# Reading a minibinder interface on uridine kinase

The surface in question lies on uridine kinase from Microbacterium, where an extended loop runs from a strand into a helix. The loop offers exposed backbone, aliphatic side chains and acidic groups, while the helix adds a tyrosine, valines and an arginine. A 63-residue minibinder covers this patch. All structures and binding changes described here are computed by a predictive model, and none is measured.

Target sequence: MRDTSATAVFDALVADITQHYGRGRILVAIEGPSAEATARFADDLAGAIRAQGRSANRASAHGDAYRPDEDDTALRATLAEFRKEDGDGYLLVDGRFLLSPRLRGAWHFRVWLEGDVPLSPESYAEQVKYVRDEAPRGQADAIYDVTTPDGPKRIWSDSC

Starting binder: MLKFRLIVRAKSGRIFDFRVKIDEEGDLYISLPYENLQNLSDDEVEFIDEVIEMLEEFAEEQR

Modelled complex:
């Protein structure tokens, strides 16, 4: 459940997205430290978009490992179907490895979330390699600290 | 349940802040803040692996 302080954060993010992407079929990626964090953020953002009378659809793409070739087929089909539809709207996709080289060009707007990153035994090495080699933070249009899930905070890495 | 932070210095001089939880069933959960995963050298990746192995042994001793 969102509290009132988080509402202001998401309303500001909606303003940022719609300022540049106010029409058409807009694809938004939400990636971060865990499946729970990205899904919660994406749900809250969808709620904020809908509260302004705009269409927001949701999809999830959670892989356990960085895989350039095999795990994208269902996601790419979902994106293609969304782009074929008429009318203005947003598709918010939460997941992992969305800002990888194979996928980073698919998104109109990219959100990166920071917080505590789980080190699962089977996938932490690929996660470490992904962060080190592909620098997904640098691919984002907006960055949030979600260490406190009901109080996300915008990180302004480009401020002067 | 055990919940603690393990703050350790690698040979490179870099500080890692492991967040550790062992639940009542003995399952081990480890996390690092995102900052700790940026710009890792190969030696630092190996260090993280070694710490994870030590924590797995510790969790097994706790049952």
């Amino acid at each position: 459940m969102r509290d009132t302080s988080a509402t202001a954060v998401f309303d500001a993010l909606v303003a940022d997205i719609t300022q540049h992407y106010g029409r058409g079929r807009i694809l938004v990626a939400i990636e971060g430290p865990s499946a729970e964090a990205t899904a919660r953020f994406a749900d809250d953002l969808a709620g904020a978009i809908r509260a302004q009378g705009r269409s927001a659809n949701r999809a999830s793409a959670h892989g356990d490992a960085y895989r350039p070739d095999e795990d994208d087929t269902a996601l790419r089909a979902t994106l293609a179907e969304f782009r074929k539809e008429d009318g203005d709207g947003y598709l918010l996709v939460d997941g992992r490895f969305l800002l990888s080289p194979r996928l980073r060009g698919a998104w109109h707007f990219r959100v990166w979330l920071e917080g505590d990153v789980p080190l699962s035994p089977e996938s932490y090495a690929e996660q470490v390699k992904y962060v080190r080699d592909e620098a997904p933070r640098g691919q984002a249009d907006a960055i949030y600290d979600v260490t406190t899930p009901d109080g996300p905070k915008r990180i302004w890495s480009d401020s002067c | 349940m055990l919940k603690f932070r393990l703050i350790v210095r690698a040979k490179s001089g870099r500080i890692f802040d492991f967040r550790v939880k062992i639940d009542e069933e003995g399952d081990l959960y480890i996390s690092l803040p995102y900052e700790n995963l940026q710009n890792l050298s190969d030696d630092e990746v190996e260090f993280i692996d070694e710490v994870i192995e030590m924590l797995e042994e510790f969790a097994e001793e706790q049952r």

At the outset, binder Ile30 and Leu32 form backbone hydrogen bonds with target Leu119 and Val117, respectively, and the binder's following loop and helix lie against the target helix. Each trial applies two mutations to the baseline, meaning the best binder so far.

## Trial 1: Glu25 to Asp, Gln38 to Leu

This variant is predicted to bind about as well as the baseline, which stays. Binder position 25 has no lasting target contact with either acid. Loop residue Gln38 grazes target Glu114, Val131 and Arg137, whereas the nonpolar leucine grazes only Val131. Little seems to depend on those glancing polar contacts.

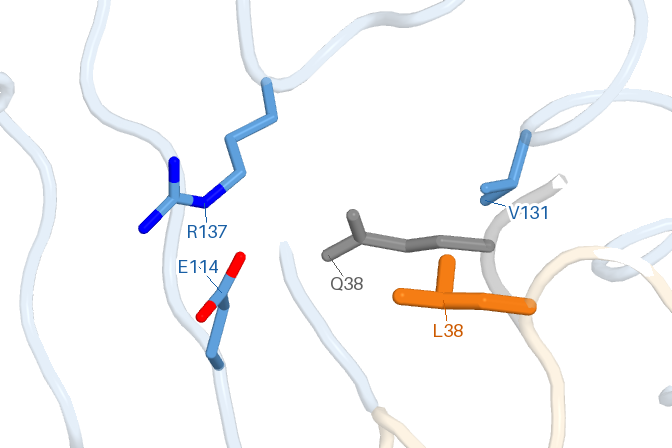
Gln38 to Leu near target Glu114, Val131 and Arg137, with the old side chain gray, the new one orange and target residues blue. Each close-up shows one of several predicted models, with close polar atoms joined by dashes; some don't hold up in repeat predictions, and the text doesn't count them.

## Trial 2: Arg19 to Tyr, Ile30 to Met

These mutations are predicted to be detrimental to binding and are dropped. Arg19, on the binder's second strand, forms a salt bridge with target Asp116, which the uncharged tyrosine merely brushes. Met30 keeps isoleucine's backbone bond and packing with target Leu119. The lost charge pair is the more visible explanation, though neither mutation is tested alone.

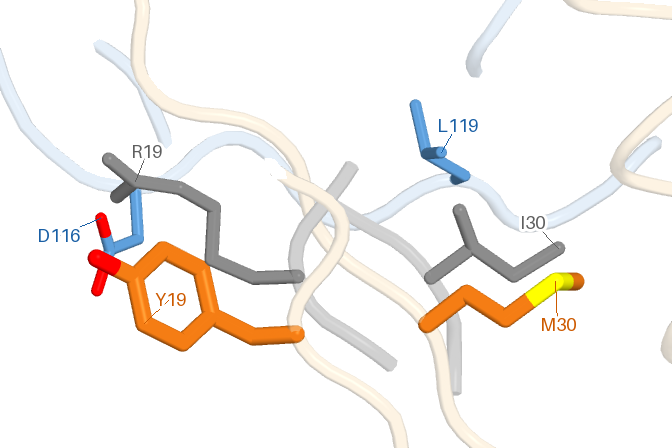
Arg19 to Tyr and Ile30 to Met, with target Asp116 and Leu119.

## Trial 3: Ala10 to Ser, Asp27 to Asn

With these mutations, the modelled binder holds the target about as firmly as before, and the baseline stands. Both positions lie on binder strands and make no persistent target contact before or after, consistent with the neutral result.

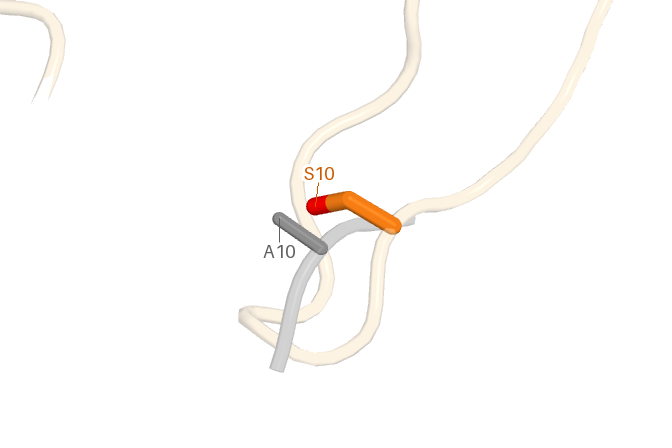
Ala10 to Ser, with no target residue close enough to draw.

## Trial 4: Phe18 to Trp, Tyr34 to Leu

Versus the baseline, this variant is predicted to be the weaker binder and is set aside. Trp18 rests on target Leu119 as phenylalanine does. Tyr34, in the binder loop, lies against target Trp112, Glu114, Val117 and Val131. Leucine keeps the backbone bond to target Gly115 and picks up target Pro33, but loses Val131. A broad aromatic ring may span this site better.

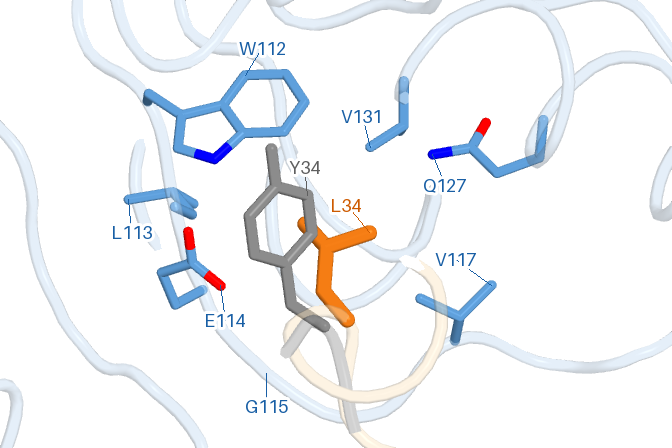
Tyr34 to Leu among target residues including Trp112, Glu114, Val117 and Val131.

## Trial 5: Leu40 to Ile, Glu56 to Gln

This variant is expected to show binding on par with the baseline and is not adopted. Binder Leu40 sits against target Val128, while isoleucine instead has a backbone hydrogen bond to target Arg132, perhaps an even exchange. In the binder helix, glutamate and glutamine at position 56 both just reach target Pro121.

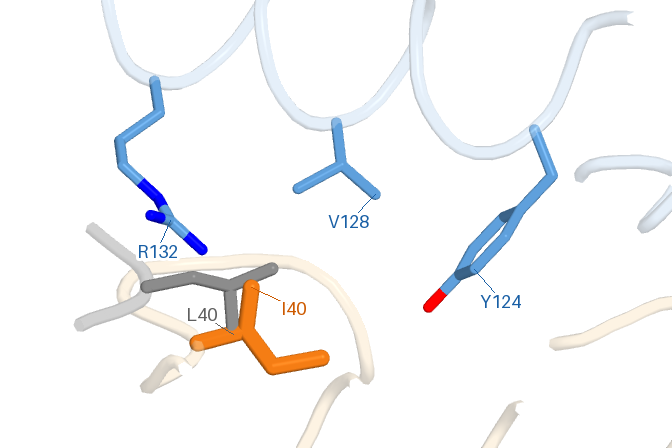
Leu40 to Ile beside target Tyr124, Val128 and Arg132.

## Trial 6: Leu37 to Glu, Glu56 to Gln

The predicted binding is looser, so the baseline stays. Binder Leu37 packs against target Val117, but glutamate only skims target Gln127 and Val131. The binder shifts: Gln56 and Leu28 settle on target Pro121, while Leu32 loses its backbone bond to Val117. Since Gln56 is tolerated in trial 5, the likelier cause is a charge placed on a hydrophobic surface.

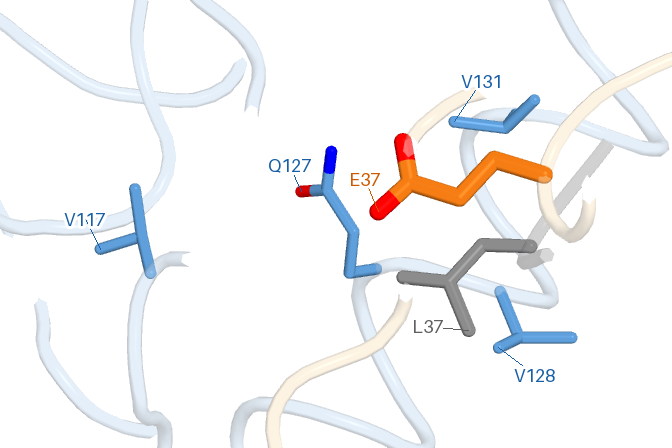
Leu37 to Glu near target Val117, Gln127, Val128 and Val131.

## Trial 7: Gln38 to Leu, Glu44 to Asp

Applied to this binder, the pair is predicted to be beneficial, and both mutations enter the baseline. Leu38 again only grazes target Val131, and helix position 44 has no stable target contact with either acid. Binder Asp42 even loses its salt bridge to target Arg132. The contacts do not explain the gain, and Leu38 also appears in the neutral trial 1, so it cannot simply take the credit.

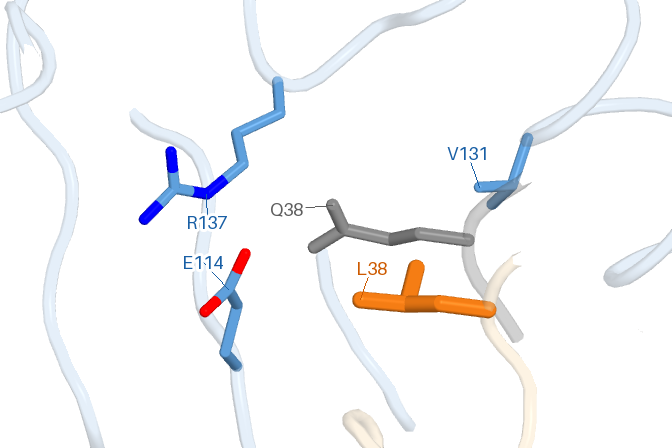
Gln38 to Leu beside target Glu114, Val131 and Arg137.

## Trial 8: Val45 to Leu, Ile48 to Leu

With these mutations, the binder is predicted to hold the target less firmly, and neither is kept. In the binder helix, Val45 brushes target Tyr124, whereas Leu45 makes a backbone hydrogen bond to it and packs against target Val128. Position 48 rests on Tyr124 either way, and the bridge from binder Asp42 to target Arg132 returns. These added contacts leave the decline unexplained.

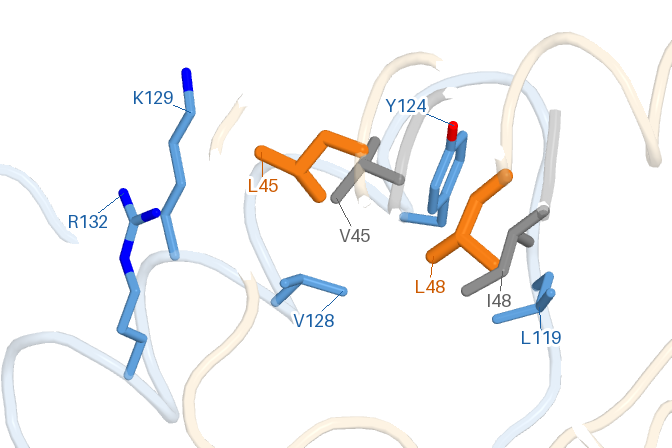
Val45 to Leu and Ile48 to Leu facing target Leu119, Tyr124, Val128 and Arg132.

## Trial 9: Ser31 to Glu, Glu56 to Asp

Against the baseline, this is predicted to be a far weaker binder and is discarded. Ser31, on the binder's third strand, lies against target Asp116. Glutamate extends to target Val117 and Pro118 but brings its negative charge close to Asp116, where repulsion is plausible. The shorter Asp56 also gives up a light touch on target Pro121.

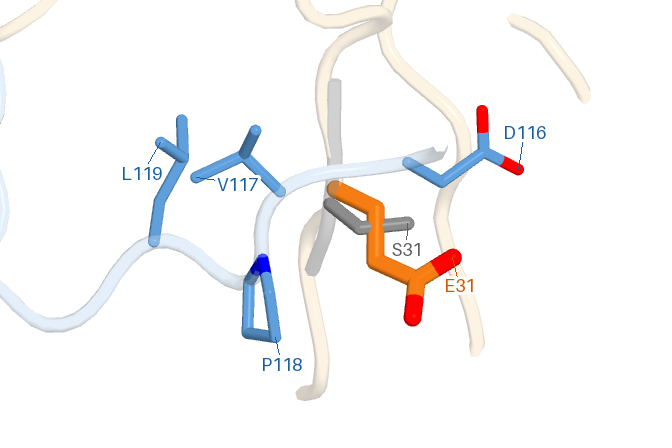
Ser31 to Glu against target Asp116, Val117, Pro118 and Leu119.

## Trial 10: Leu40 to Trp, Asp49 to Glu

This variant is expected to show much weaker binding, leaving the baseline in place. Beforehand, binder Leu40 contacts target Val128 and binder Asp49 hydrogen-bonds to target Tyr124. The variant has no reliable modelled placement, so its contacts cannot be read. A bulky indole may not fit at position 40, but this trial cannot separate the two mutations.

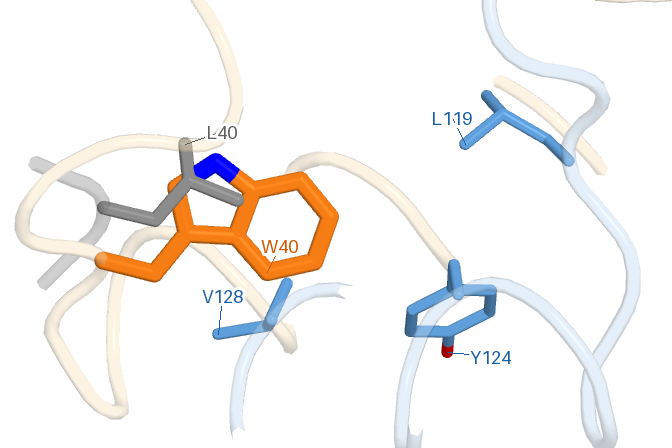
Leu40 to Trp with target Leu119, Tyr124 and Val128.

## Trial 11: Leu32 to Met, Asp49 to Asn

Predicted binding is far looser, and the pair is dropped. Binder Met32 retains the backbone bond to target Val117 and the packing on Leu119, and Asn49 still hydrogen-bonds to target Tyr124. The unchanged contacts offer no explanation. Methionine's flexibility or the loss of aspartate's charge could matter.

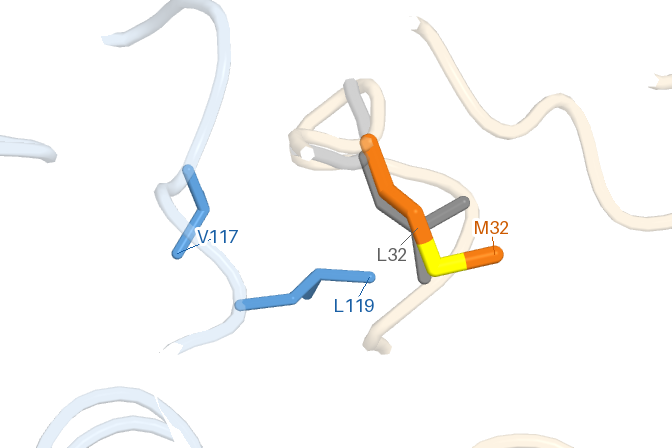
Leu32 to Met next to target Val117 and Leu119.

## Trial 12: Ala10 to Ser, Asp49 to Glu

These mutations are predicted to benefit binding, and both are carried forward. Ser10 makes no lasting target contact. The longer Glu49 packs against target Tyr124 where aspartate hydrogen-bonded to it. Binder Tyr34 trades its contacts with target Glu114 and Gly115 for packing and a hydrogen bond to the backbone of target Arg137. Binder Arg19 also settles against target Asp116, while Phe18 leaves target Leu119.

Glu49 is the more plausible driver, given the neutral result with Ser10 in trial 3, but it is not isolated. Its presence here also points to Trp40 as the difficulty in trial 10.

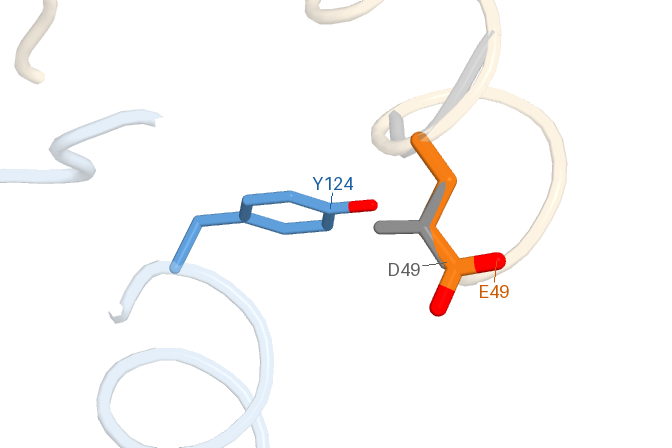
Asp49 to Glu beside target Tyr124, with the old binder laid onto the new pose.

## Trial 13: Glu35 to Met, Glu56 to Lys

With this pair, the modelled binder holds the target much less firmly, so the baseline stands. In that baseline, binder Glu35 forms a salt bridge with target Arg137 and Glu56 rests on target Pro121. Methionine cannot pair with the arginine and only brushes target Glu114, while Lys56 has no lasting contact. Either loss could contribute.

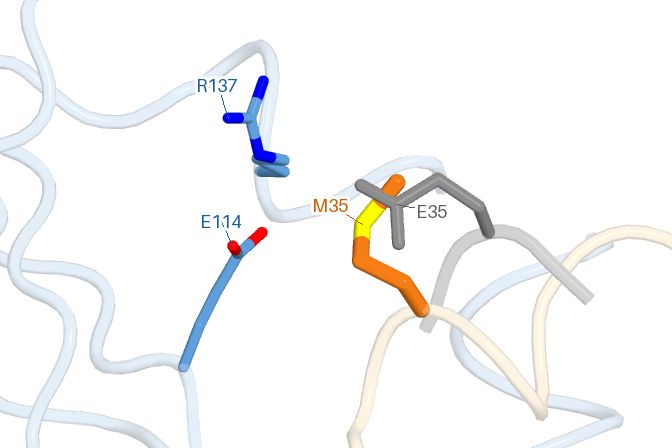
Glu35 to Met near target Glu114 and Arg137.

## Trial 14: Ser31 to Ala, Leu40 to Tyr

Versus the baseline, this variant is predicted to be much the weaker binder and is set aside. Ala31 still touches target Asp116, and Tyr40 lies against target Arg132, as Leu40 now does. However, the binder shifts, and its Leu32 loses both the backbone bond to target Val117 and the packing on Leu119. The larger ring or the missing serine hydroxyl may unsettle the fit.

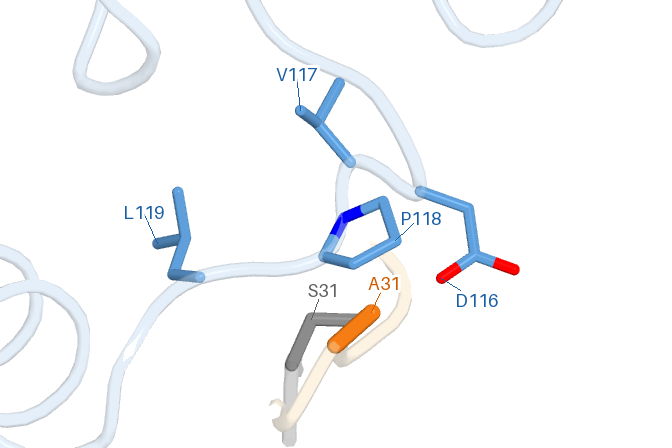
Ser31 to Ala facing target Asp116, Val117, Pro118 and Leu119.

## Trial 15: Ser31 to Thr, Val45 to Lys

This variant is expected to show far weaker binding and is not kept. Binder Val45 now packs against target Arg132, and lysine puts a second positive charge there. Thr31 adds target Val117 and Pro118 to serine's contact with Asp116, while binder Tyr34 loses target Arg137. Repulsion is a reasonable inference, although threonine's branching may contribute.

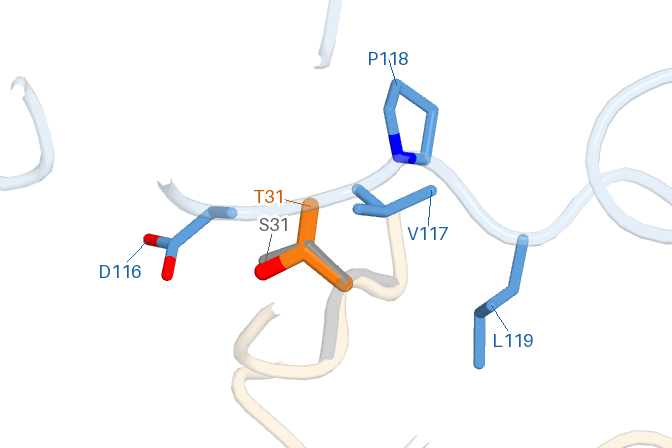
Ser31 to Thr by target Asp116, Val117 and Pro118, with the old binder laid onto the new pose.

## Trial 16: Leu37 to Val, Ile48 to Leu

The computed binding is much looser, and the baseline stays. Val37 keeps leucine's contacts with target Val117 and Val131 and adds Val128, while Leu48 loses isoleucine's faint touch on target Leu119. The salt bridge from binder Glu35 to target Arg137 disappears. Side-chain shape may matter as well as hydrophobicity, but Leu48 also features in the weaker variant of trial 8, so the cause is open.

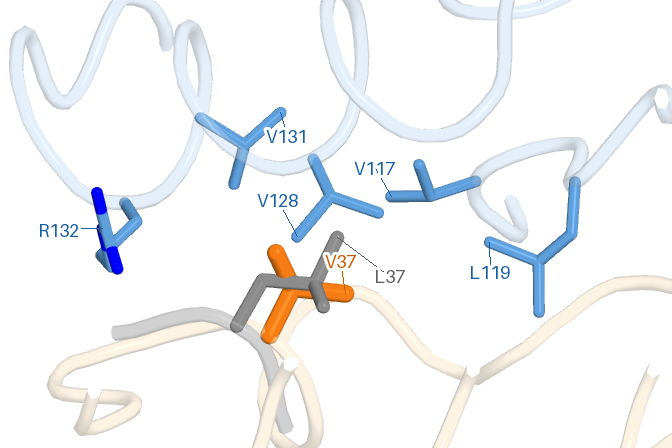
Leu37 to Val among target residues including Val117, Val128 and Val131.

## Trial 17: Leu37 to Arg, Glu53 to Asp

This pair is predicted to be strongly detrimental and is discarded. Binder Leu37 normally covers target Val117 and Val131, whereas helix residue Glu53 has no stable target contact. The variant cannot be placed with confidence. As with glutamate in trial 6, a charged side chain probably suits these valines poorly.

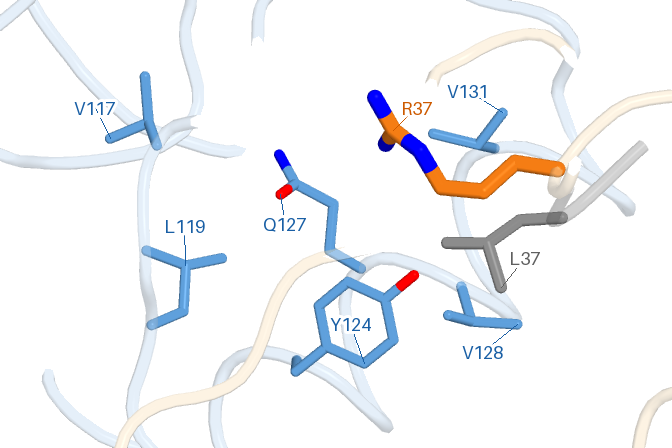
Leu37 to Arg with target residues including Val117, Val128 and Val131.

## Trial 18: Tyr34 to Phe, Leu40 to Glu

With these mutations, the binder is predicted to hold the target far less firmly, and neither is retained. No dependable complex emerges. Phenylalanine lacks the hydroxyl that lets binder Tyr34 bond to the backbone of target Arg137, and glutamate replaces the nonpolar Leu40 that lies against target Arg132. Either change could be responsible.

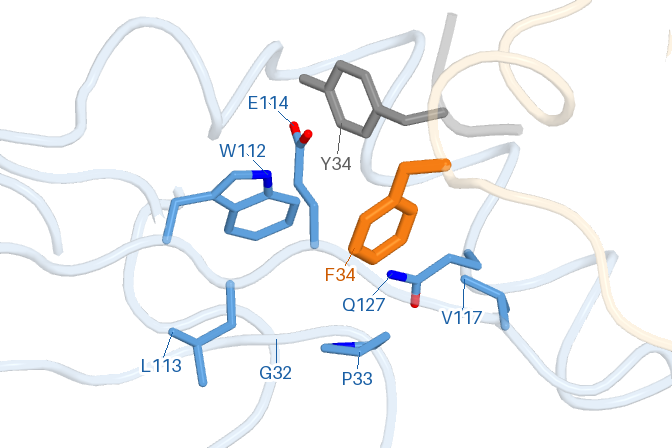
Tyr34 to Phe near target residues including Trp112, Glu114 and Val117.

## Trial 19: Pro33 to Tyr, Tyr34 to Leu

Compared with the baseline, this is predicted to be a far weaker binder and is dropped. Its placement is too uncertain to give contacts. Binder Pro33 only grazes target Asp116, but its ring may help shape the loop. Leucine at position 34 removes both the aromatic ring and the hydroxyl, echoing trial 4.

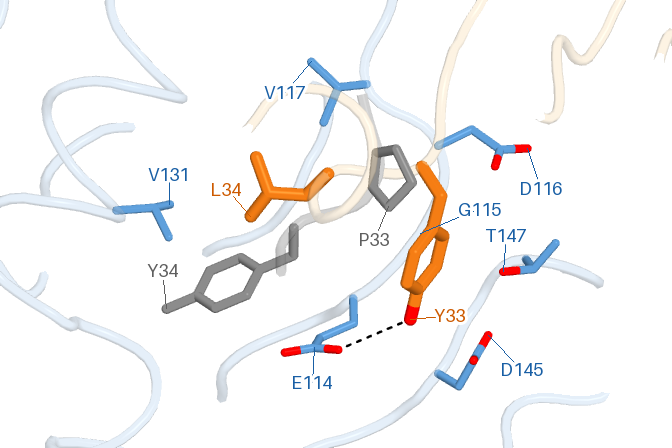
Pro33 to Tyr and Tyr34 to Leu with target residues including Gly115, Asp116, Val117 and Val131.

## The resulting binder

The best design is the baseline from trial 12, carrying Ala10 to Ser, Gln38 to Leu, Glu44 to Asp and Asp49 to Glu. It is predicted to bind far better than the starting binder, with a confidently modelled interface.

Final binder: MLKFRLIVRSKSGRIFDFRVKIDEEGDLYISLPYENLLNLSDDDVEFIEEVIEMLEEFAEEQR

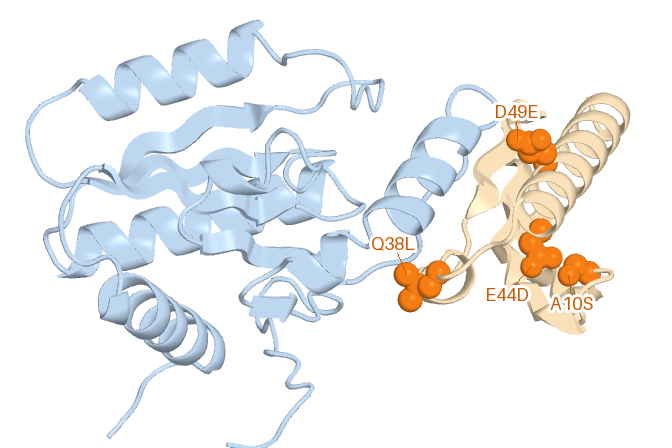
The whole final complex, with the target pale blue, the binder pale orange and side chains that differ from the start as orange spheres.

## What this target wants from a binder

The predictions favor a binder that pairs with the target loop through the backbone of Ile30 and Leu32, with a small serine between them facing target Asp116. They favor tyrosine at binder position 34, spanning target Trp112, Val117, Val131, Pro136 and Arg137, and leucine at 37 over the two valines. In the binder helix, Ile52 covers target Leu119 and Tyr124, Glu49 lies against Tyr124, and Glu56 reaches Pro121.

Complementary charges border this core: binder Arg19 meets target Asp116, binder Glu35 meets target Arg137, and binder Asp42 meets target Arg132. Modest aliphatic side chains at binder positions 40 and 45 also rest against Arg132.

Because mutations come in pairs, the cautions are inferences. The predictions disfavor like charges beside target Asp116 or Arg132, charge at binder position 37, aromatic or acidic residues at 40, and replacement of Tyr34. Even conservative changes at binder positions 31, 32 and 48 appear only in variants predicted to bind more weakly.